# Redesigning a minibinder for GFA, side chain by side chain

The surface this binder covers is a patch of strands and loops where aromatic side chains lie among charged ones. It belongs to GFA, the glutathione-dependent formaldehyde-activating protein from Alphaproteobacteria. The binder is a helical miniprotein of 92 residues.

Target sequence: MPEAAPTPITGSCHCGAVTLTVPHAPEWVNSCNCSLCRRTGALMAYYPDGAVKVTGETRAYVWGDRTIGIHHCPVCGCLTHWRTLGEDFGKMGMNARLLDGFDPDAVEVRKVDGASW

Starting binder: SSNLSARERVDALERYFLELKPEAAEEAPTLRRILRRLAEKHEKHVTDEKSREAFRKEAEMKIRAHFILNQIPDKEAFRRLLAFFLHLFLGQ

Every structure and binding effect here is computed, so treat each as a plausible estimate that has not been measured. Each mutant is made from, and compared with, the best design so far, called the reference.

## Phe78→Ile

Can isoleucine stand in for phenylalanine in the binder's fourth helix?

Result: The replacement is predicted to impair binding severely. In the reference, Phe78 rests against target Trp117, while the mutant cannot be placed reliably on GFA. Isoleucine is also hydrophobic, so the ring's size and flat shape probably matter.

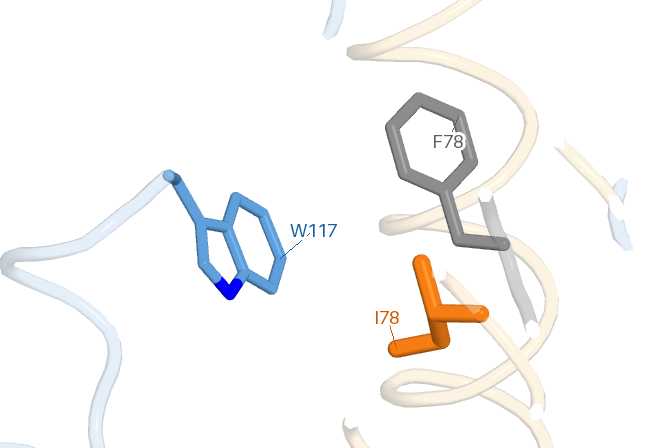
Phe78→Ile beside target Trp117, with the old side chain in gray, the new one in orange and the target in blue. These views use one predicted model apiece and draw its polar contacts as dashes; only those that persist from model to model count as bonds in the text.

## Asn70→Glu

What does a negative charge do at this position in the third helix?

Result: It is expected to reduce affinity sharply. Binder Asn70 hydrogen-bonds to the backbone of target Phe89, and no dependable complex emerges with glutamate. The longer side chain cannot donate a hydrogen bond as the amide can, which may explain the loss.

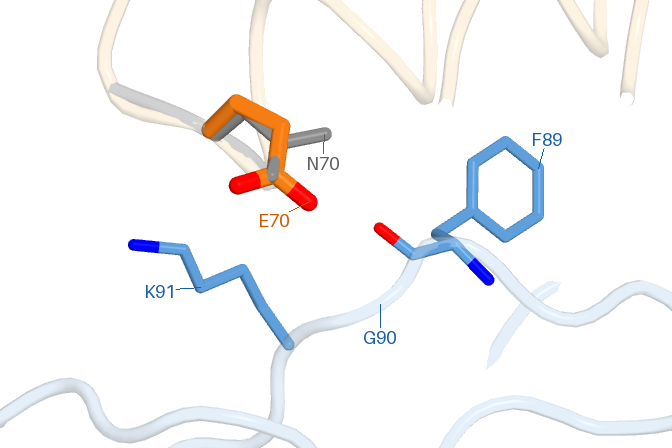
Asn70→Glu laid onto the reference pose, near target Phe89, Gly90 and Lys91.

## Arg37→Asn

How does a short, neutral residue compare with arginine in the second helix?

Result: The swap is predicted to be harmless, and the reference stays. A salt bridge to target Glu87 becomes a hydrogen bond to the same residue, apparently an adequate substitute.

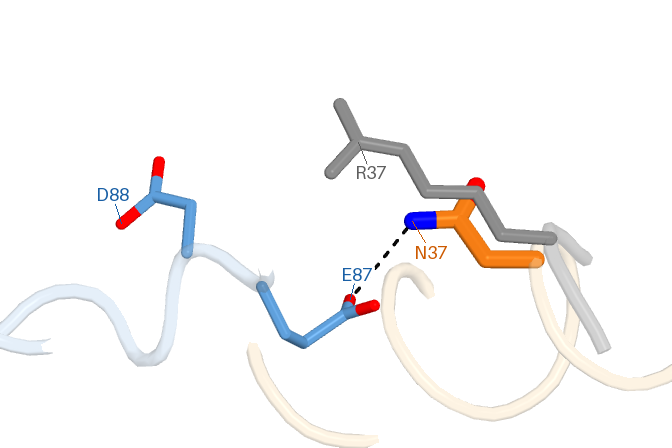
Arg37→Asn with target Glu87 and Asp88.

## Asn3→His

Does histidine near the binder's N-terminus change anything?

Result: Predicted binding is about the same, so Asn3 remains. Neither side chain makes lasting contact with GFA from this loop.

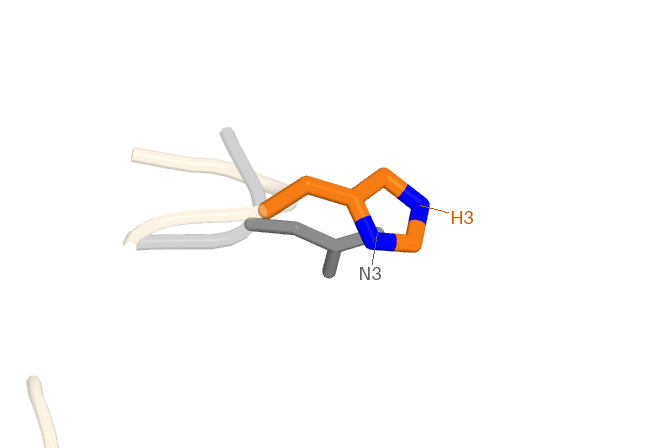
Asn3→His, with no target residue near enough to draw.

## Ala65→Lys

What happens when a small side chain in the third helix becomes long and positive?

Result: This is expected to enhance affinity, and the mutant becomes the reference. Alanine touches only target Phe89. Lysine keeps that contact, forms a salt bridge with target Asp65, and both leans on and hydrogen-bonds to target Thr67. Its hydrocarbon stem and charged tip seem well matched to this mixed surface. Nearby, binder Met61 now meets target Thr67, and binder Asn70 gains a hydrogen bond to target Lys91.

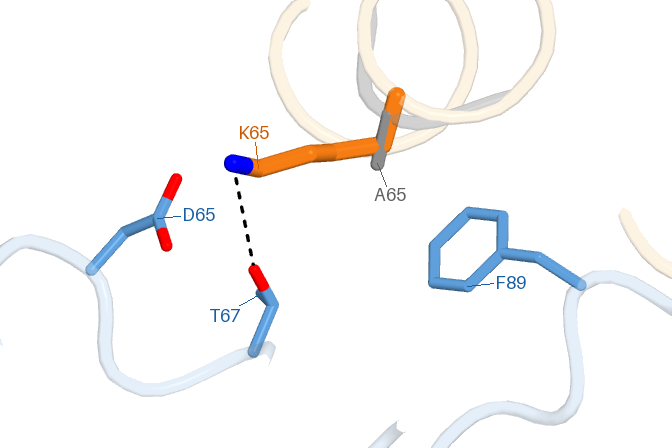
Ala65→Lys among target Asp65, Thr67 and Phe89.

## Arg64→Lys

Does it matter which positive residue sits next door in that helix?

Result: No real change in affinity is expected, and Arg64 is retained. Both side chains lie against target Trp117, suggesting that either long chain can cover this part of the ring.

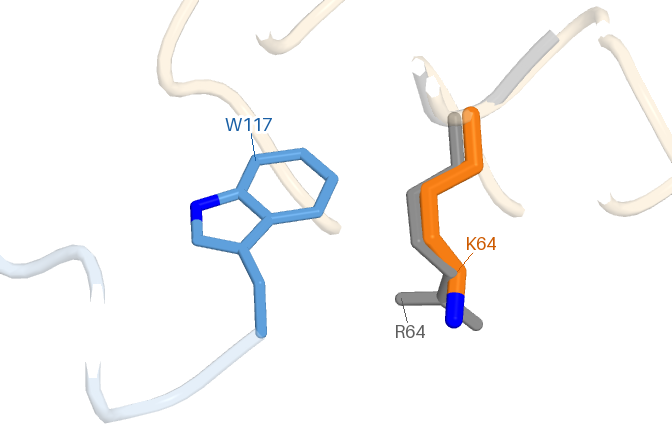
Arg64→Lys next to target Trp117.

## Met61→Gln

What if methionine in the third helix gives way to a polar residue of similar length?

Result: The predicted effect is neutral, so Met61 stays. Methionine contacts target Asp65 and Thr67. Glutamine keeps only the Asp65 contact and adds a hydrogen bond there, while binder Lys65 loses its hydrogen bond to target Thr67. These changes may simply cancel.

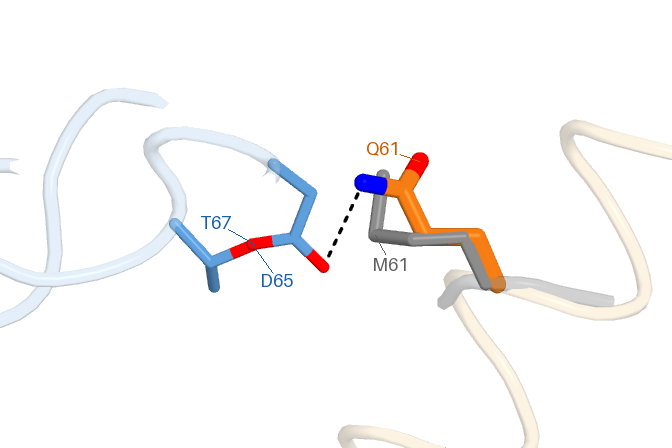
Met61→Gln with target Asp65 and Thr67.

## Asp74→Leu

How does leucine fare in the loop leading into the fourth helix?

Result: A large loss of binding is predicted. Binder Asp74 only grazes target Trp117, yet the mutant has no convincing bound arrangement. The contacts do not explain this. Aspartate often stabilizes the start of a helix, so its role could be structural.

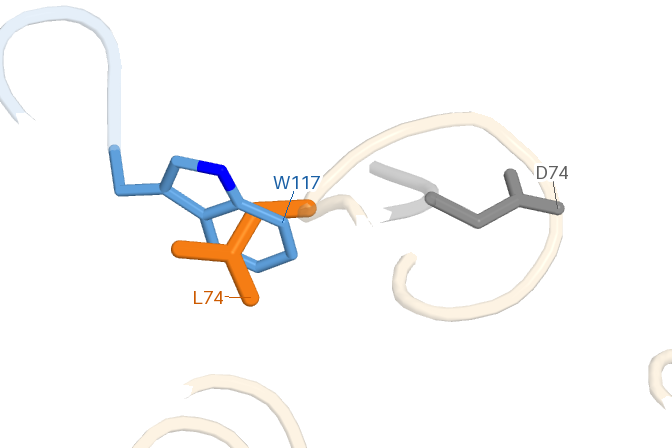
Asp74→Leu superimposed on the reference pose, near target Trp117.

## Leu69→Arg/Gln71→Ile

What comes of adding a charge to the third helix and a hydrophobic residue to the following loop?

Result: The pair is expected to hurt binding badly. In the reference, Leu69 nestles against target Ile68, Trp82 and Phe89, while Gln71 touches target Trp28 and Tyr46 and hydrogen-bonds to target Asn30. The mutant's placement is uncertain. Burying arginine among nonpolar groups is a plausible cause, but the two replacements cannot be separated here.

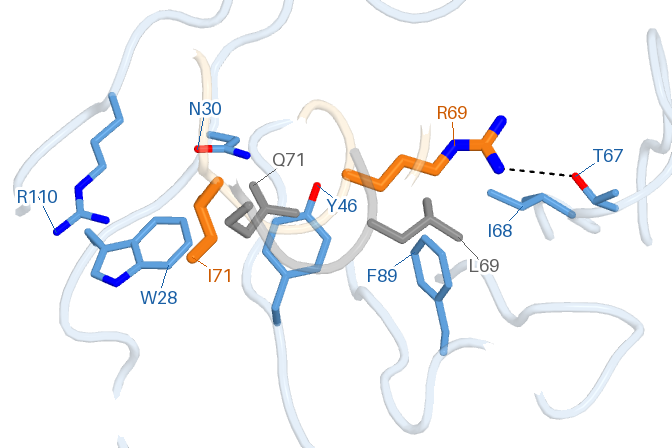
Leu69→Arg/Gln71→Ile with target residues including Trp28, Asn30, Tyr46, Ile68 and Phe89.

## Pro73→Phe

Does an aromatic ring suit the loop between the third and fourth helices?

Result: It is predicted to improve binding, and Phe73 joins the reference. Proline only brushes target Trp117, whereas phenylalanine settles against both that ring and target Val112. The larger side chain probably buries more nonpolar surface.

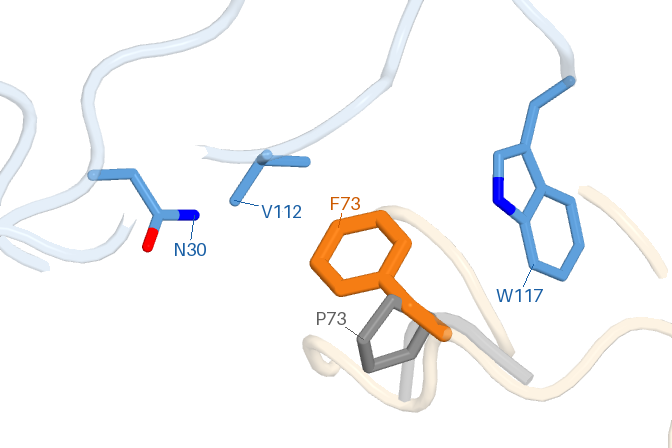
Pro73→Phe near target Asn30, Val112 and Trp117.

## His66→Phe

What about exchanging a polar ring for a nonpolar one in the third helix?

Result: Affinity is expected to hold steady, and the replacement is not adopted. Phenylalanine makes fuller contact with target Phe89 than histidine does, but closer contact does not guarantee a predicted gain.

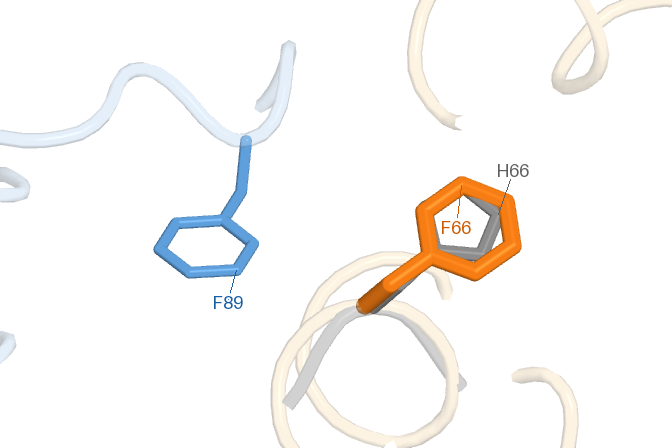
His66→Phe beside target Phe89.

## Glu23→Asp/Gln71→Gly

How does the binder respond when two loop residues shrink?

Result: Together they are predicted to be helpful, and both carry forward. Binder position 23 has no steady contact with GFA in either form. Glycine gives up glutamine's contacts with target Trp28 and Tyr46 but still hydrogen-bonds to target Asn30, using its backbone.

The interface also shifts. Binder Glu27 and Asn70 come to rest against target Lys91, although Asn70 loses its hydrogen bond there, and binder Phe73 reaches target Gly114. Binder Ile34 and Met61 part from target Glu87 and Thr67, respectively. Glycine may let the loop settle differently, but neither replacement is tested alone.

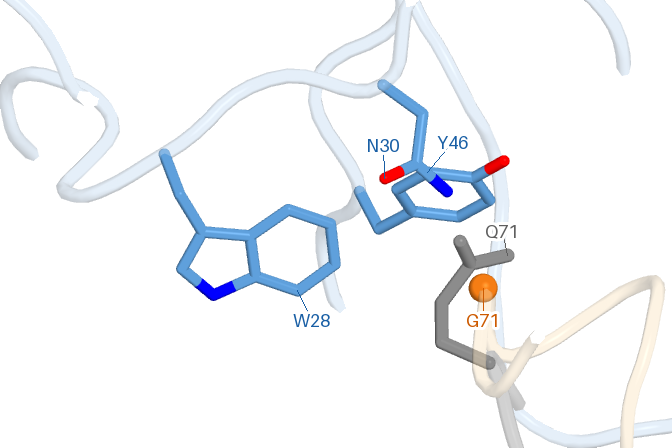
Gln71→Gly with target Trp28, Asn30 and Tyr46.

## Ala24→Lys

What does lysine do in the loop before the second helix?

Result: It is predicted to be very harmful. Alanine has no persistent target contact, while lysine brings a positive charge close to target Arg110, making repulsion a likely cause. Binder Glu27 also stops resting against target Lys91, though binder Leu69 picks up contact with target Ile68.

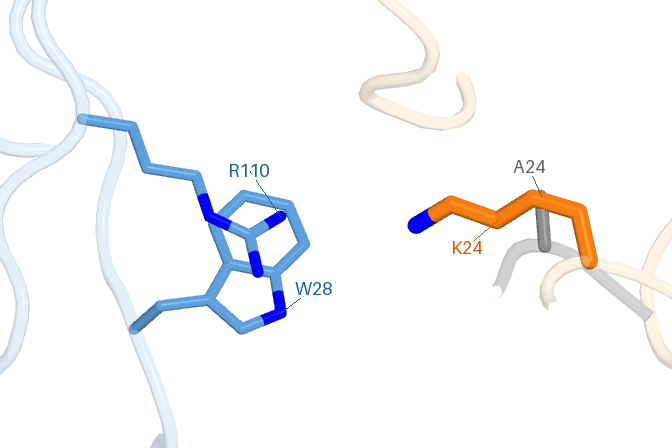
Ala24→Lys near target Trp28 and Arg110.

## His66→Phe

How does this replacement fare now that the reference carries Asp23 and Gly71?

Result: This time it brings a predicted gain, and Phe66 is kept. Both rings make only glancing contact with target Phe89, so the direct contacts do not explain it. Binder Leu69 gains contact with target Ile68, hinting at a subtle repositioning. The value of a replacement can evidently depend on the rest of the design.

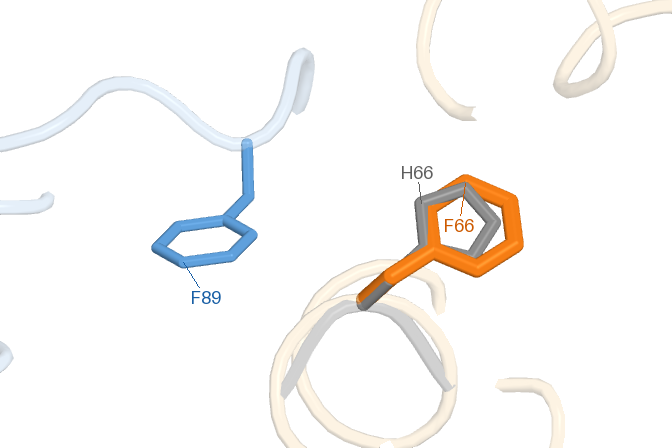
His66→Phe and target Phe89.

## Lys65→Arg/Asn70→Thr

Can two residues in the third helix be traded for chemical relatives?

Result: The combination is expected to reduce affinity greatly. Arginine still touches target Thr67 but lacks lysine's hydrogen bond to it, the salt bridge to target Asp65 and the contact with target Phe89. Threonine lies against that phenylalanine, without asparagine's hydrogen bond to its backbone or contact with target Lys91.

Among other shifts, binder Arg33 trades its bonds to target Asp88 for a hydrogen bond to the target Phe89 backbone. This polar network seems sensitive to geometry, though either replacement could be responsible.

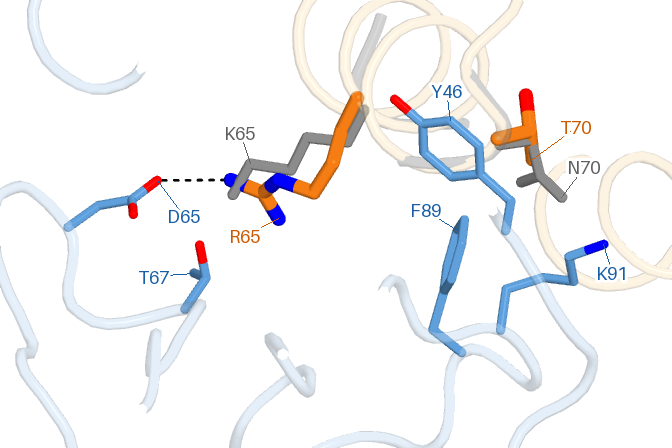
Lys65→Arg/Asn70→Thr with target Tyr46, Asp65, Thr67, Phe89 and Lys91.

## Phe73→His

What does a smaller, more polar ring do at this loop position?

Result: Predicted binding falls steeply. Phenylalanine spans target Val112, Gly114 and Trp117, but histidine reaches only the valine. Binder Gly71 also loses its hydrogen bond to target Asn30. As the comparison with proline suggests, this spot seems to favor a large hydrophobic ring.

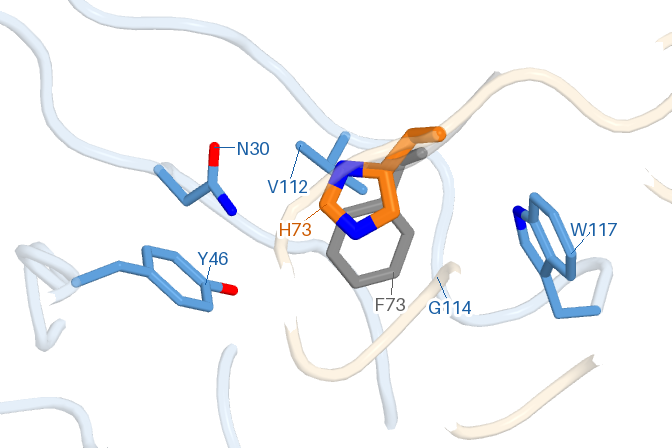
Phe73→His with target residues including Asn30, Val112, Gly114 and Trp117.

## Lys65→Arg/Asn70→Trp

What if arginine in the third helix is paired with tryptophan?

Result: This mutant is predicted to impair binding strongly. It yields no trustworthy complex, so the fate of the reference's bonds to target Asp65, Thr67 and Phe89 is unclear. Tryptophan may be too bulky, but arginine is common to both unfavorable pairs at these positions and could also be at fault.

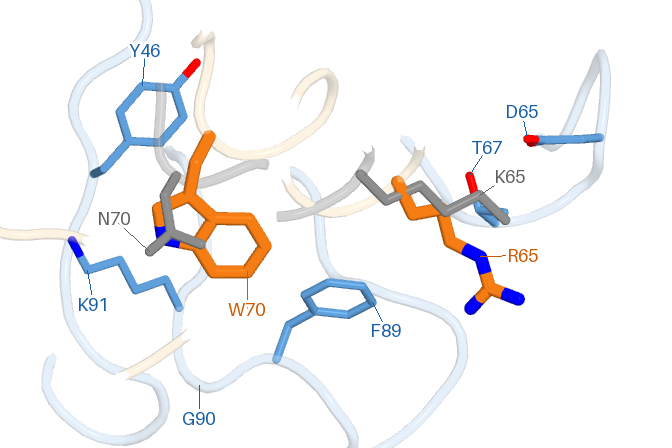
Lys65→Arg/Asn70→Trp with target residues including Asp65, Thr67, Phe89 and Lys91.

## Arg33→Tyr

Can tyrosine take this arginine's place in the second helix?

Result: The change is expected to hurt considerably. Binder Arg33 holds target Asp88 through a salt bridge and a hydrogen bond to its backbone, while tyrosine hardly reaches it. Binder Asn70 and Gly71 also lose their hydrogen bonds to GFA, so the charge pair may help align the wider interface.

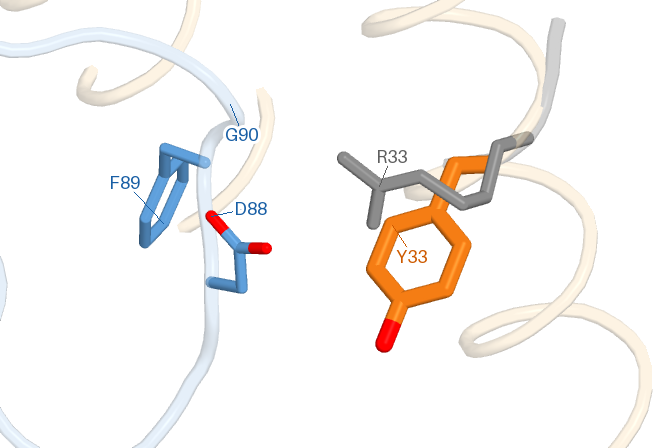
Arg33→Tyr beside target Asp88, Phe89 and Gly90.

## Leu69→His

How does histidine compare with leucine late in the third helix?

Result: The outcome is a large predicted loss. Histidine keeps leucine's contacts with target Ile68, Trp82 and Phe89 and even adds target Thr84, but burying a polar ring in this greasy patch is probably costly. Binder Arg33 also loses its salt bridge to target Asp88, while binder Glu26 gains one to target Lys91.

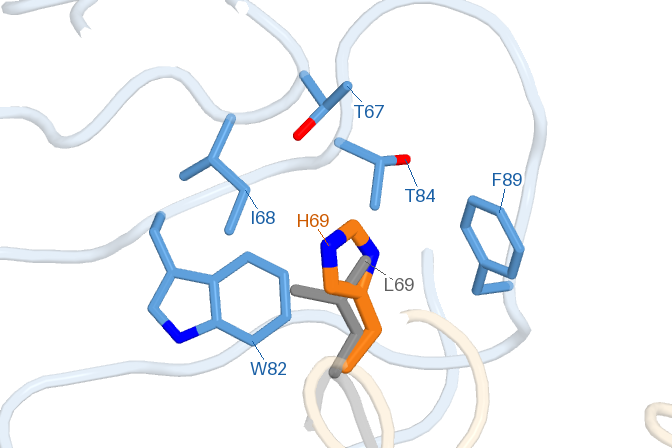
Leu69→His among target Thr67, Ile68, Trp82, Thr84 and Phe89.

## The final design

The best design carries Glu23→Asp/Ala65→Lys/His66→Phe/Gln71→Gly/Pro73→Phe. It is predicted to bind far better than the starting design, and its interface is modelled with confidence.

Final binder: SSNLSARERVDALERYFLELKPDAAEEAPTLRRILRRLAEKHEKHVTDEKSREAFRKEAEMKIRKFFILNGIFDKEAFRRLLAFFLHLFLGQ

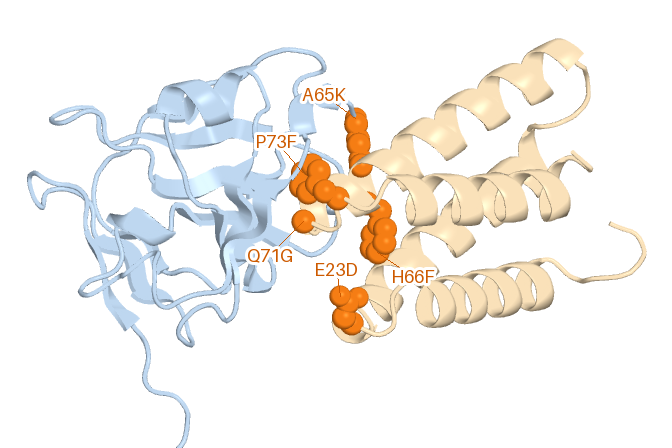
The final complex, with GFA in pale blue, the binder in pale orange and side chains that differ from the start as orange spheres.

## What GFA wants from a binder

The predictions favor hydrophobic cover at two sites. Around target Trp117, they prefer phenylalanine at binder positions 73 and 78, alongside binder Phe67, Ile68, Lys75 and either arginine or lysine at 64. Against target Ile68, Trp82 and Phe89, they prefer nonpolar leucine at binder position 69.

Around these sites, they favor well-matched polar partners: binder Arg33 for target Asp88, binder Lys65 for target Asp65, and binder Asn70 for the backbone of target Phe89. In the binder, Gly71 and Asp23 are favored as a pair, and Phe66 is expected to help only once they are present. Positions 3, 37 and 61 tolerate the alternatives tried.

The predictions argue against histidine at binder positions 69 and 73, a positive charge near target Arg110, and leucine in place of binder Asp74, despite that residue's slight contact with GFA. Overall, they reward contacts whose chemistry suits the target surface more than extra contacts alone.